Substitutions in a minibinder against a stress-response A/B barrel domain-containing protein

The binder covered a surface near the C-terminus of its target, a bacterial stress-response A/B barrel domain-containing protein. This surface comprised a helical stretch bearing hydrophobic and charged side chains, short loops and a neighbouring strand. The 74-residue binder met it mainly through its first and third helices.

Target sequence: MNKSNRRKFIGTAAVLAVGTAATAMPLSNMKKNYPVVHHVFFWLKNPDSKEDRDKLAAGVKALSKIPTVKELHVGIVASTEKRDVIDSSWGVSELMFFSDLEGQATYQTHPIHLEFIKNYSHLWEKVVVYDAVEA

Starting binder sequence: SRANQEYLMNILRAVLRKLRKDGDKEGEREFLEKFRAAEEAFRNRSPSFSDKFLAAIDAAIDAAERAMERKAQQ

The predicted pose of the binder on its target:
């Protein structure tokens, strides 16, 4: 077997491996529908403190390490056009997705979530939670 | 605020339910002691009890974490 055929064989195997990897992408990369939503809004004790807001946002971001959390978005109030129906009074938002209600329940008592409460709850004065399931 | 204190108490109630579901009698007993202190502080709505309430929350969380660590090491 000459060097040219060996290189083609190796190149073909690499292409197949890449193609196999692409077709074997984790289901999370296929934009799966995660029907359970846990949507939380935090009002800071010090709403004008960028430092406190950034600390809280970082704390919320770390919750993605909890295995049942499938997707997480952490936000601040967006600079969209002002409208009477927009509530812009909150400081940090948490939009969290689960596969089922059990995953949300597991999240709620998970040690990482309990550490979040212990270490960050002094930063907020009010929390509102909207739990939803796909209609 | 009252709504935030209720939110925190609901977290502790979920922990109590988990400890009972897991059958962790020792963990439940230790946690329940701290949980009852948090409930008392929650029912006392004077300004001086806000700090006591947060301290009771922290103590209950510490008890819950110790119970979960013991279970994970079994």
């Amino acid at each position: 077997m000459n060097k040219s055929n060996r290189r083609k064989f190796i190149g073909t195997a690499a292409v197949l491996a890449v193609g196999t990897a692409a077709t074997a992408m984790p289901l999370s990369n296929m934009k799966k529908n995660y029907p359970v939503v846990h949507h939380v809004f935090f009002w800071l004790k010090n709403p004008d403190s960028k430092e406190d807001r950034d600390k809280l946002a970082a704390g919320v971001k770390a919750l993605s390490k909890i295995p049942t959390v499938k997707e997480l978005h952490v936000g601040i109030v967006a600079s969209t056009e002002k409208r009477d129906v927009i509530d812009s009074s909150w400081g940090v938002s948490e939009l969290m997705f689960f596969s089922d209600l059990e995953g949300q329940a597991t999240y709620q008592t998970h040690p990482i979530h309990l550490e979040f409460i212990k270490n960050y709850s002094h930063l907020w004065e009010k929390v509102v939670v909207y739990d939803a399931v796909e209609a | 605020s009252r709504a935030n204190q209720e939110y925190l108490m609901n977290i502790l109630r979920a922990v109590l339910r988990k400890l009972r579901k897991d059958g962790d009698k020792e963990g439940e007993r230790e946690f329940l002691e701290k949980f009852r202190a948090a409930e008392e502080a929650f029912r006392n709505r004077s300004p001086s009890f806000s700090d006591k309430f947060l301290a009771a929350i922290d103590a209950a969380i510490d008890a819950a974490e110790r119970a979960m660590e013991r279970k994970a090491q079994q």

All structures and binding effects described here were predicted by computation, and none was measured. Each variant carried one binder substitution, made in the best design so far and compared with it.

1. I11V shortened a first-helix isoleucine that rested against target Gln108. Introducing it was predicted to lower binding sharply, and Ile11 was kept. The variant could not be placed reliably on the target, so its contacts offered no explanation for the cost of one methyl group.

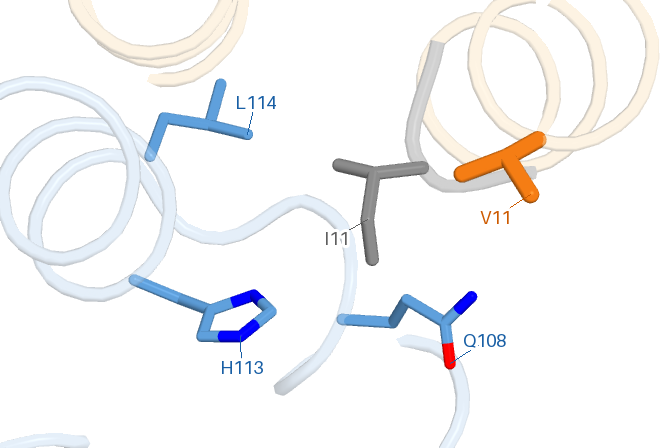
I11V laid onto the earlier pose near target Gln108, His113 and Leu114, with the old side chain gray, the new one orange and target residues blue. Each close-up shows one of several predicted models, with close polar atoms joined by dashes; the discussion ignores those that don't recur across predictions.

2. D58E lengthened a third-helix aspartate that only grazed target Lys118. In this binder, the substitution greatly boosted predicted binding and was carried forward. Glu58 lay against Lys118, suggesting that the extra methylene brought the acidic side chain within better reach of the positive lysine.

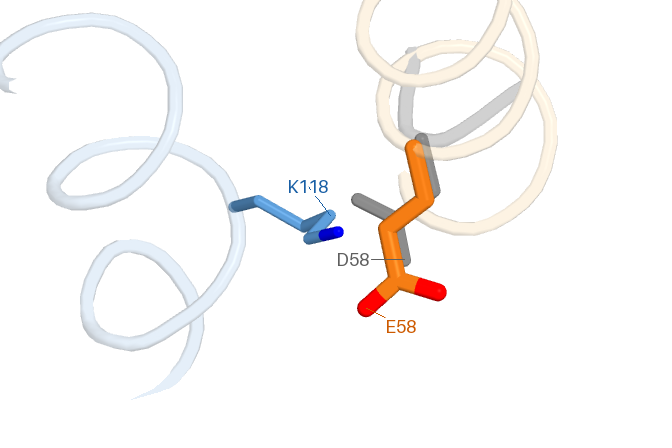
D58E beside target Lys118.

3. E65W replaced a third-helix glutamate that formed a salt bridge with target Lys118 but also lay against the like-charged target Glu115. The predicted result was that binding deteriorated, and Glu65 stayed. Trp65 contacted target Pro111 and Glu115, but the bridge was gone and binder Glu58 lost its contact with Lys118. These losses may have outweighed any relief from repulsion.

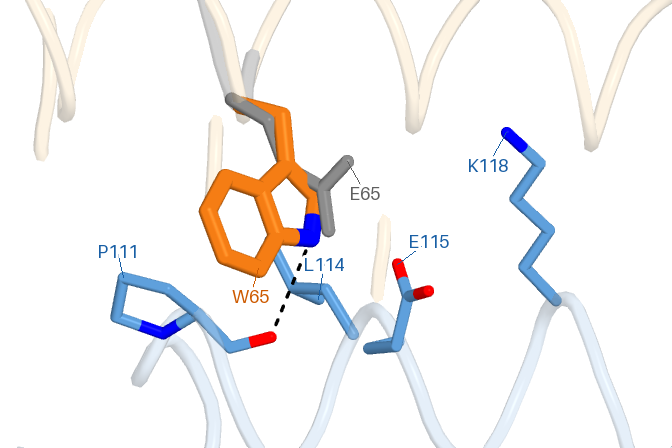
E65W with target Pro111, Leu114, Glu115 and Lys118.

4. V15F enlarged a first-helix valine seated against target Thr109 and Leu114. When it was introduced, the modelled complex was much weaker, so Val15 was retained. Phe15 touched the same residues, leaving the loss unexplained by contacts, although the ring may have been too bulky for the space.

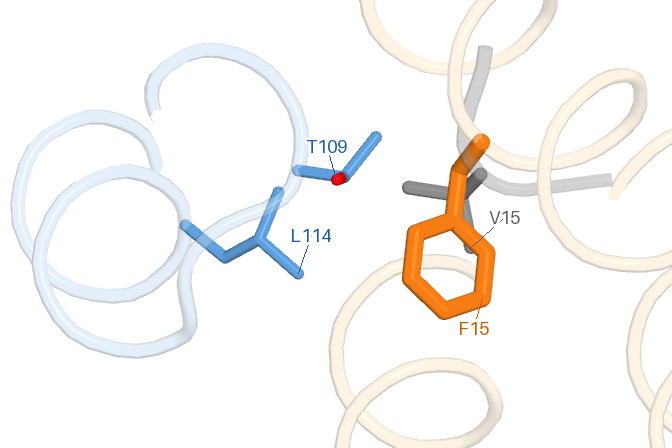
V15F with target Thr109 and Leu114.

5. N4E put an acid in place of a first-helix asparagine that hydrogen-bonded to target Trp124 and leaned on Glu125. The variant was predicted to bind far worse and was dropped. Glu4 kept a hydrogen bond to Trp124 and touched both residues, while binder Met68 lost contact with target Leu114. A negative charge beside Glu125 was plausibly unfavorable, as was the added length.

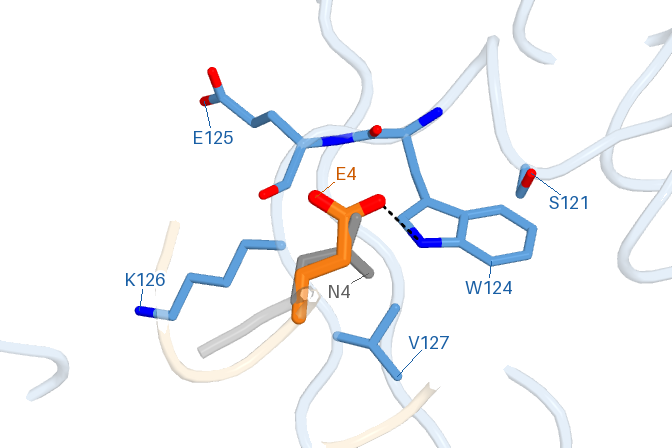
N4E with target Ser121, Trp124, Glu125 and Val127.

6. K18Y exchanged a first-helix lysine, which lay along target Thr109, for an aromatic residue. Introducing it lowered predicted binding, and Lys18 remained. Tyr18 only brushed Thr109, perhaps because a rigid ring could not follow the surface as the flexible lysine had.

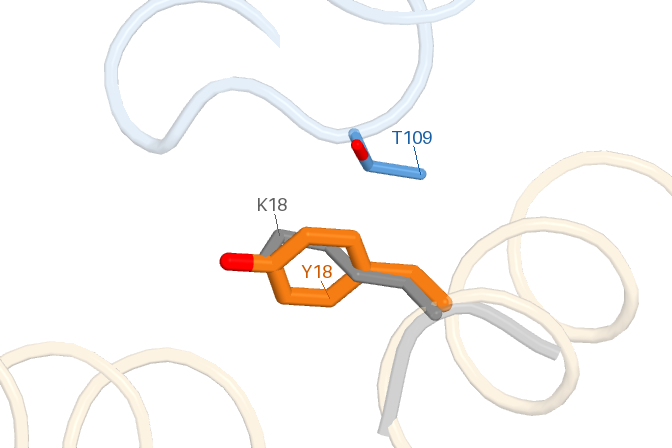
K18Y beside target Thr109.

7. L8E placed a charge at a first-helix leucine in marginal contact with target Ile117 and Ser121. In this binder, it strongly reduced computed binding and was not kept. Glu8 gained a hydrogen bond to Ser121, and binder Ile11 settled against target Gln108. These gains probably failed to repay the cost of removing water from a carboxylate near hydrophobic side chains.

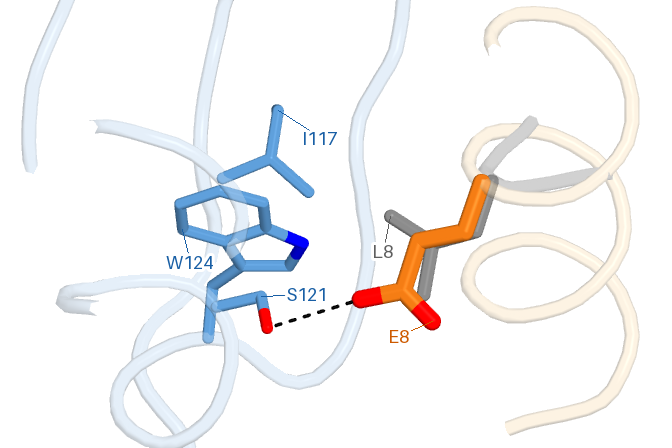
L8E with target Ile117, Ser121 and Trp124.

8. E58W swapped the glutamate lying against target Lys118 for tryptophan. The upshot was that predicted binding held steady, and Glu58 stayed. Trp58 covered target Ile117 as well as Lys118, and binder Met68 reached target Thr109. Broader nonpolar contact may have offset the lost charge attraction.

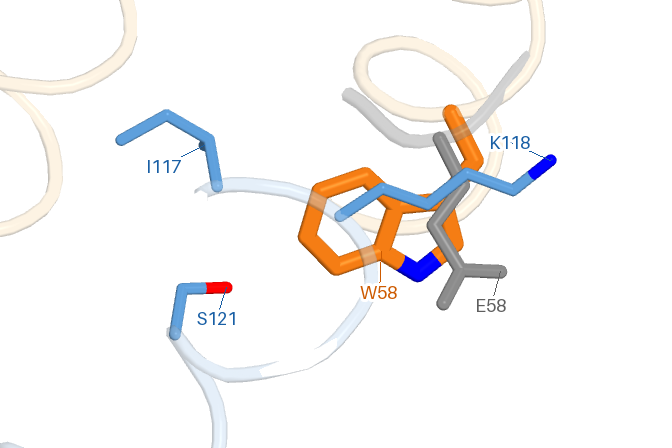
E58W with target Ile117, Lys118 and Ser121.

9. N4Q lengthened the asparagine that met target Trp124 and Glu125 while preserving its amide. With this substitution, the modelled complex was weaker, and Asn4 was retained. Gln4 hydrogen-bonded to the backbone of target Ser121 and Trp124 and rested on Trp124 instead of Glu125. The shorter amide apparently fitted better, even though the longer one found hydrogen-bond partners.

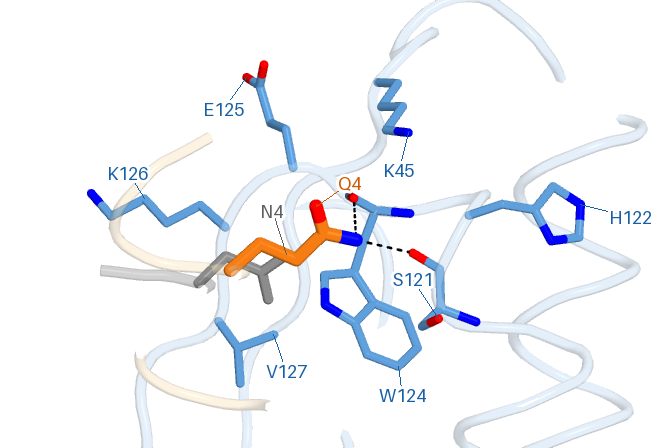
N4Q with target Ser121, Trp124, Glu125 and their neighbours.

10. I57E made a third-helix isoleucine acidic, at a position with no consistent target contact. The variant was predicted to bind much worse and was discarded. No dependable bound arrangement emerged, so the cause was uncertain. The isoleucine may have supported the binder's own helical packing, which a charge could disturb.

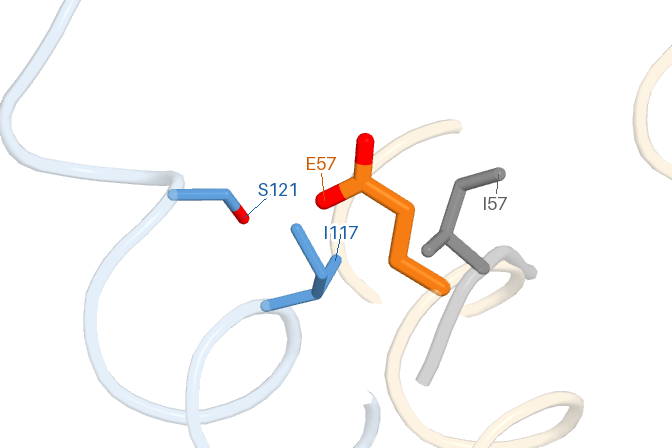
I57E laid onto the earlier pose near target Ile117 and Ser121.

11. N4R put a long, basic side chain in place of the asparagine contacting target Trp124 and Glu125. Introducing it was predicted to lower binding, and Asn4 again stayed. Arg4 touched both residues but hydrogen-bonded to the backbone of target Ser121 instead of to Trp124, and it approached target Lys45. Among other shifts, binder Asp62 neared target Glu115. Both like-charge pairings may have contributed to the loss.

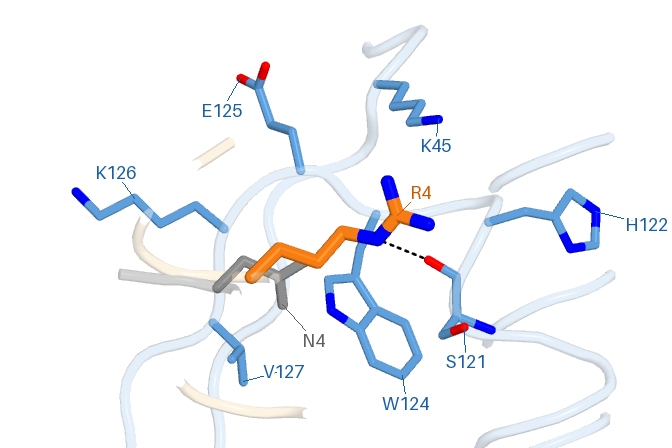
N4R with target Lys45, Ser121, Trp124 and Glu125.

12. L54M replaced a third-helix leucine that skimmed target Ser121. In this binder, it boosted predicted binding and joined D58E in the best design so far. Met54 still made only slight contact with Ser121, and binder Asp62 moved near the like-charged target Glu115, so the contacts did not explain the gain.

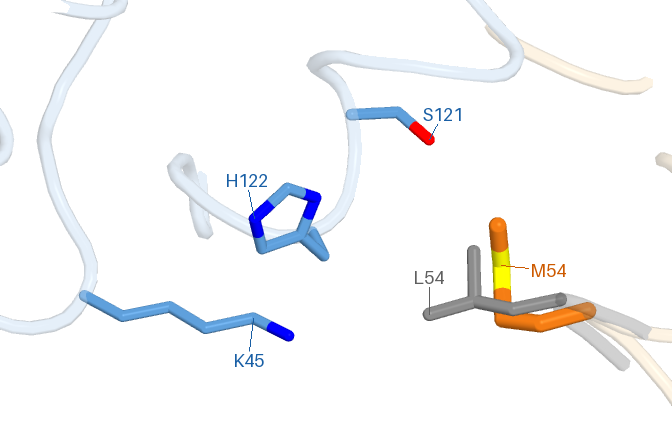
L54M with target Lys45, Ser121 and His122.

13. V15S put a small polar residue in place of the valine against target Thr109 and Leu114. The computed outcome was that binding deteriorated severely, and Val15 was kept. Ser15 scarcely reached either residue, although binder Glu69 gained contact with target Pro111. Together with V15F, this suggested a site suited to a compact hydrophobic side chain.

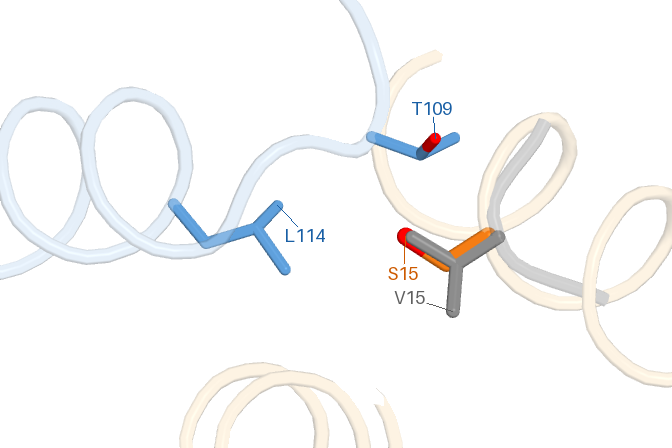
V15S with target Thr109 and Leu114.

14. S50D added a negative charge at a third-helix serine that had no lasting contact with the target. When it was introduced, the modelled complex was about as tight as before, and Ser50 remained. Asp50 also stayed clear of the target, which probably accounted for the tolerance.

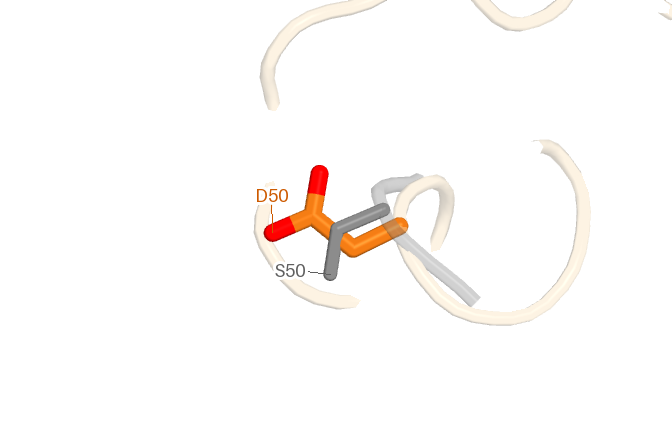
S50D, with no target residue near enough to be drawn.

15. N4Y placed an aromatic ring where the asparagine hydrogen-bonded to target Trp124 and touched Glu125. The variant was expected to bind far worse and was set aside. Tyr4 kept a hydrogen bond to Trp124 and lay against it and target Val127, but left Glu125. As with the other replacements here, a larger side chain seemed to fit poorly.

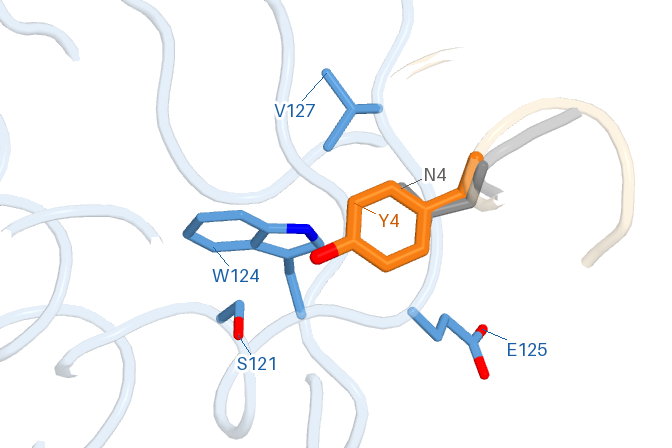
N4Y near target Ser121, Trp124, Glu125 and Val127, with the earlier binder laid onto the new pose.

16. E65K reversed the charge of the glutamate lying against target Glu115. Introducing it raised predicted binding greatly, and it was carried forward with D58E and L54M. Lys65 formed a salt bridge with Glu115 and rested on target Pro111, so turning repulsion into attraction was the likely cause. The wider interface also shifted, as binder Phe53 reached target Ile117 and binder Ile57 met target Leu114 and Lys118. Binder Asp62 was no longer close to Glu115, while binder Val15 and Ile61 lost contact with target Thr109 and Ile117, respectively.

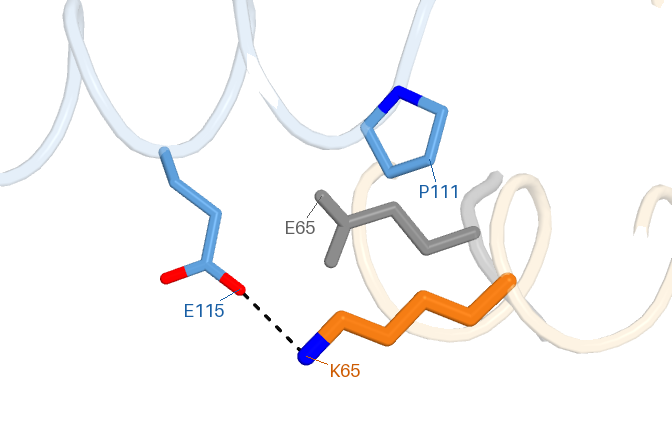
E65K near target Pro111 and Glu115, with the earlier binder laid onto the new pose.

17. E58L removed the charge from the glutamate that now both lay against target Lys118 and formed a salt bridge with it. In this binder, the substitution sharply reduced predicted binding, and Glu58 was retained. Leu58 still touched Lys118 and binder Asp62 took over the bridge, but binder Phe53 and Ile57 lost their target contacts. Leucine may have offered neither glutamate's charge nor tryptophan's breadth, although tryptophan had been tried in an earlier design.

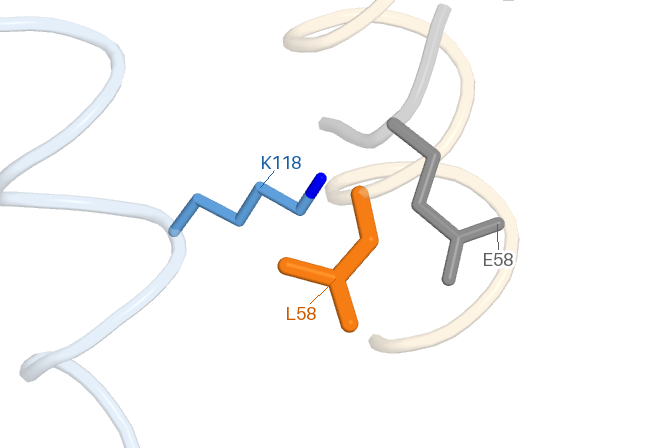
E58L near target Lys118, with the earlier binder laid onto the new pose.

18. I11L moved the branch point of an isoleucine that by now only grazed target Gln108, His113 and Leu114. The prediction was that binding held steady, so Ile11 stayed. Leu11 sat against target Leu114 and Ile117 without evident benefit. Taken with I11V, this suggested that side-chain size mattered more here than branching.

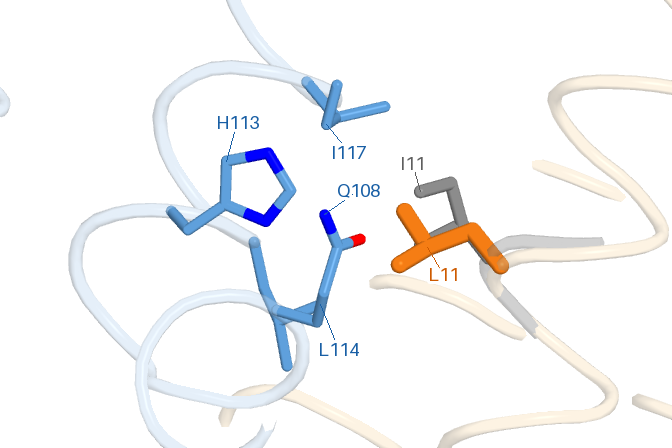
I11L with target Gln108, His113, Leu114 and Ile117.

19. M54Q exchanged the methionine, now resting on target Lys118, for a polar residue of similar length. With it, the modelled complex was essentially no different in strength, and Met54 was kept. Gln54 hydrogen-bonded to the Lys118 backbone while binder Glu58 lost its salt bridge to that residue, and the two changes may have cancelled.

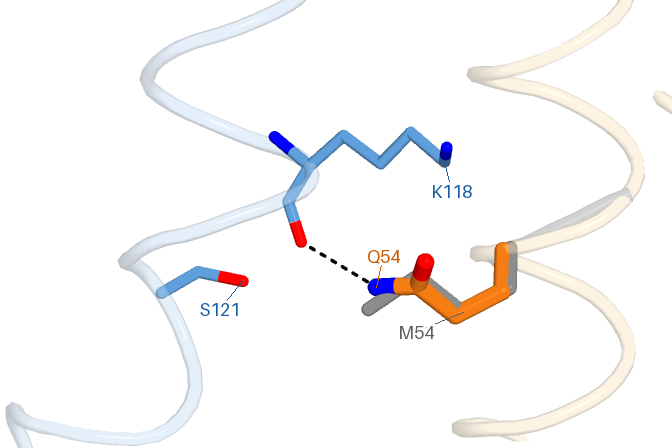
M54Q with target Lys118 and Ser121.

The best design overall was variant 16, which combined L54M, D58E and E65K. It was predicted to bind far better than the starting design, and its interface was modelled with confidence.

Final binder sequence: SRANQEYLMNILRAVLRKLRKDGDKEGEREFLEKFRAAEEAFRNRSPSFSDKFMAAIEAAIDAAKRAMERKAQQ

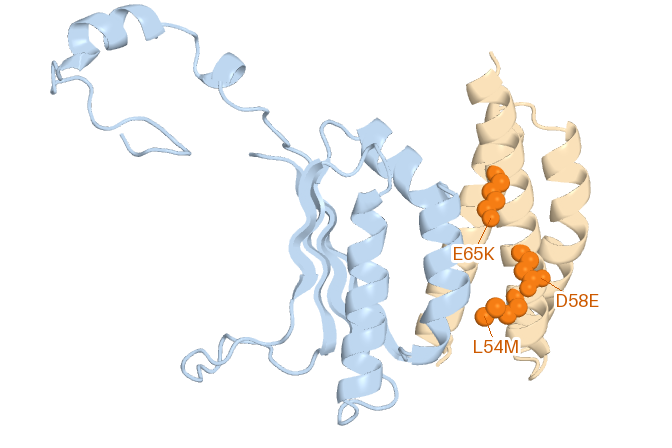
The whole final complex, with the target pale blue, the binder pale orange and the side chains that differ from the start as orange spheres.

The predictions favored a binder that covered target Pro111, Leu114 and Ile117 with nonpolar side chains and matched the charges beside them. The largest gains came from glutamate at binder position 58, facing target Lys118, and lysine at 65, facing target Glu115. Binder Val15, Phe53, Ile57, Ile61, Ala64 and Met68 supplied the nonpolar cover, and methionine or glutamine served at 54. Toward the target strand, binder Ser1 hydrogen-bonded to the backbone of target Glu125, and binder Tyr7 lay on target Val127.

On the binder's first helix, the predictions favored a short, neutral asparagine at 4 for target Trp124, isoleucine or leucine at 11, a compact valine at 15, and lysine over tyrosine at 18. They disfavored larger residues at 4, valine at 11, phenylalanine or serine at 15, leucine at 58, tryptophan at 65, and acids in place of Leu8 or Ile57, even when those residues made little contact with the target.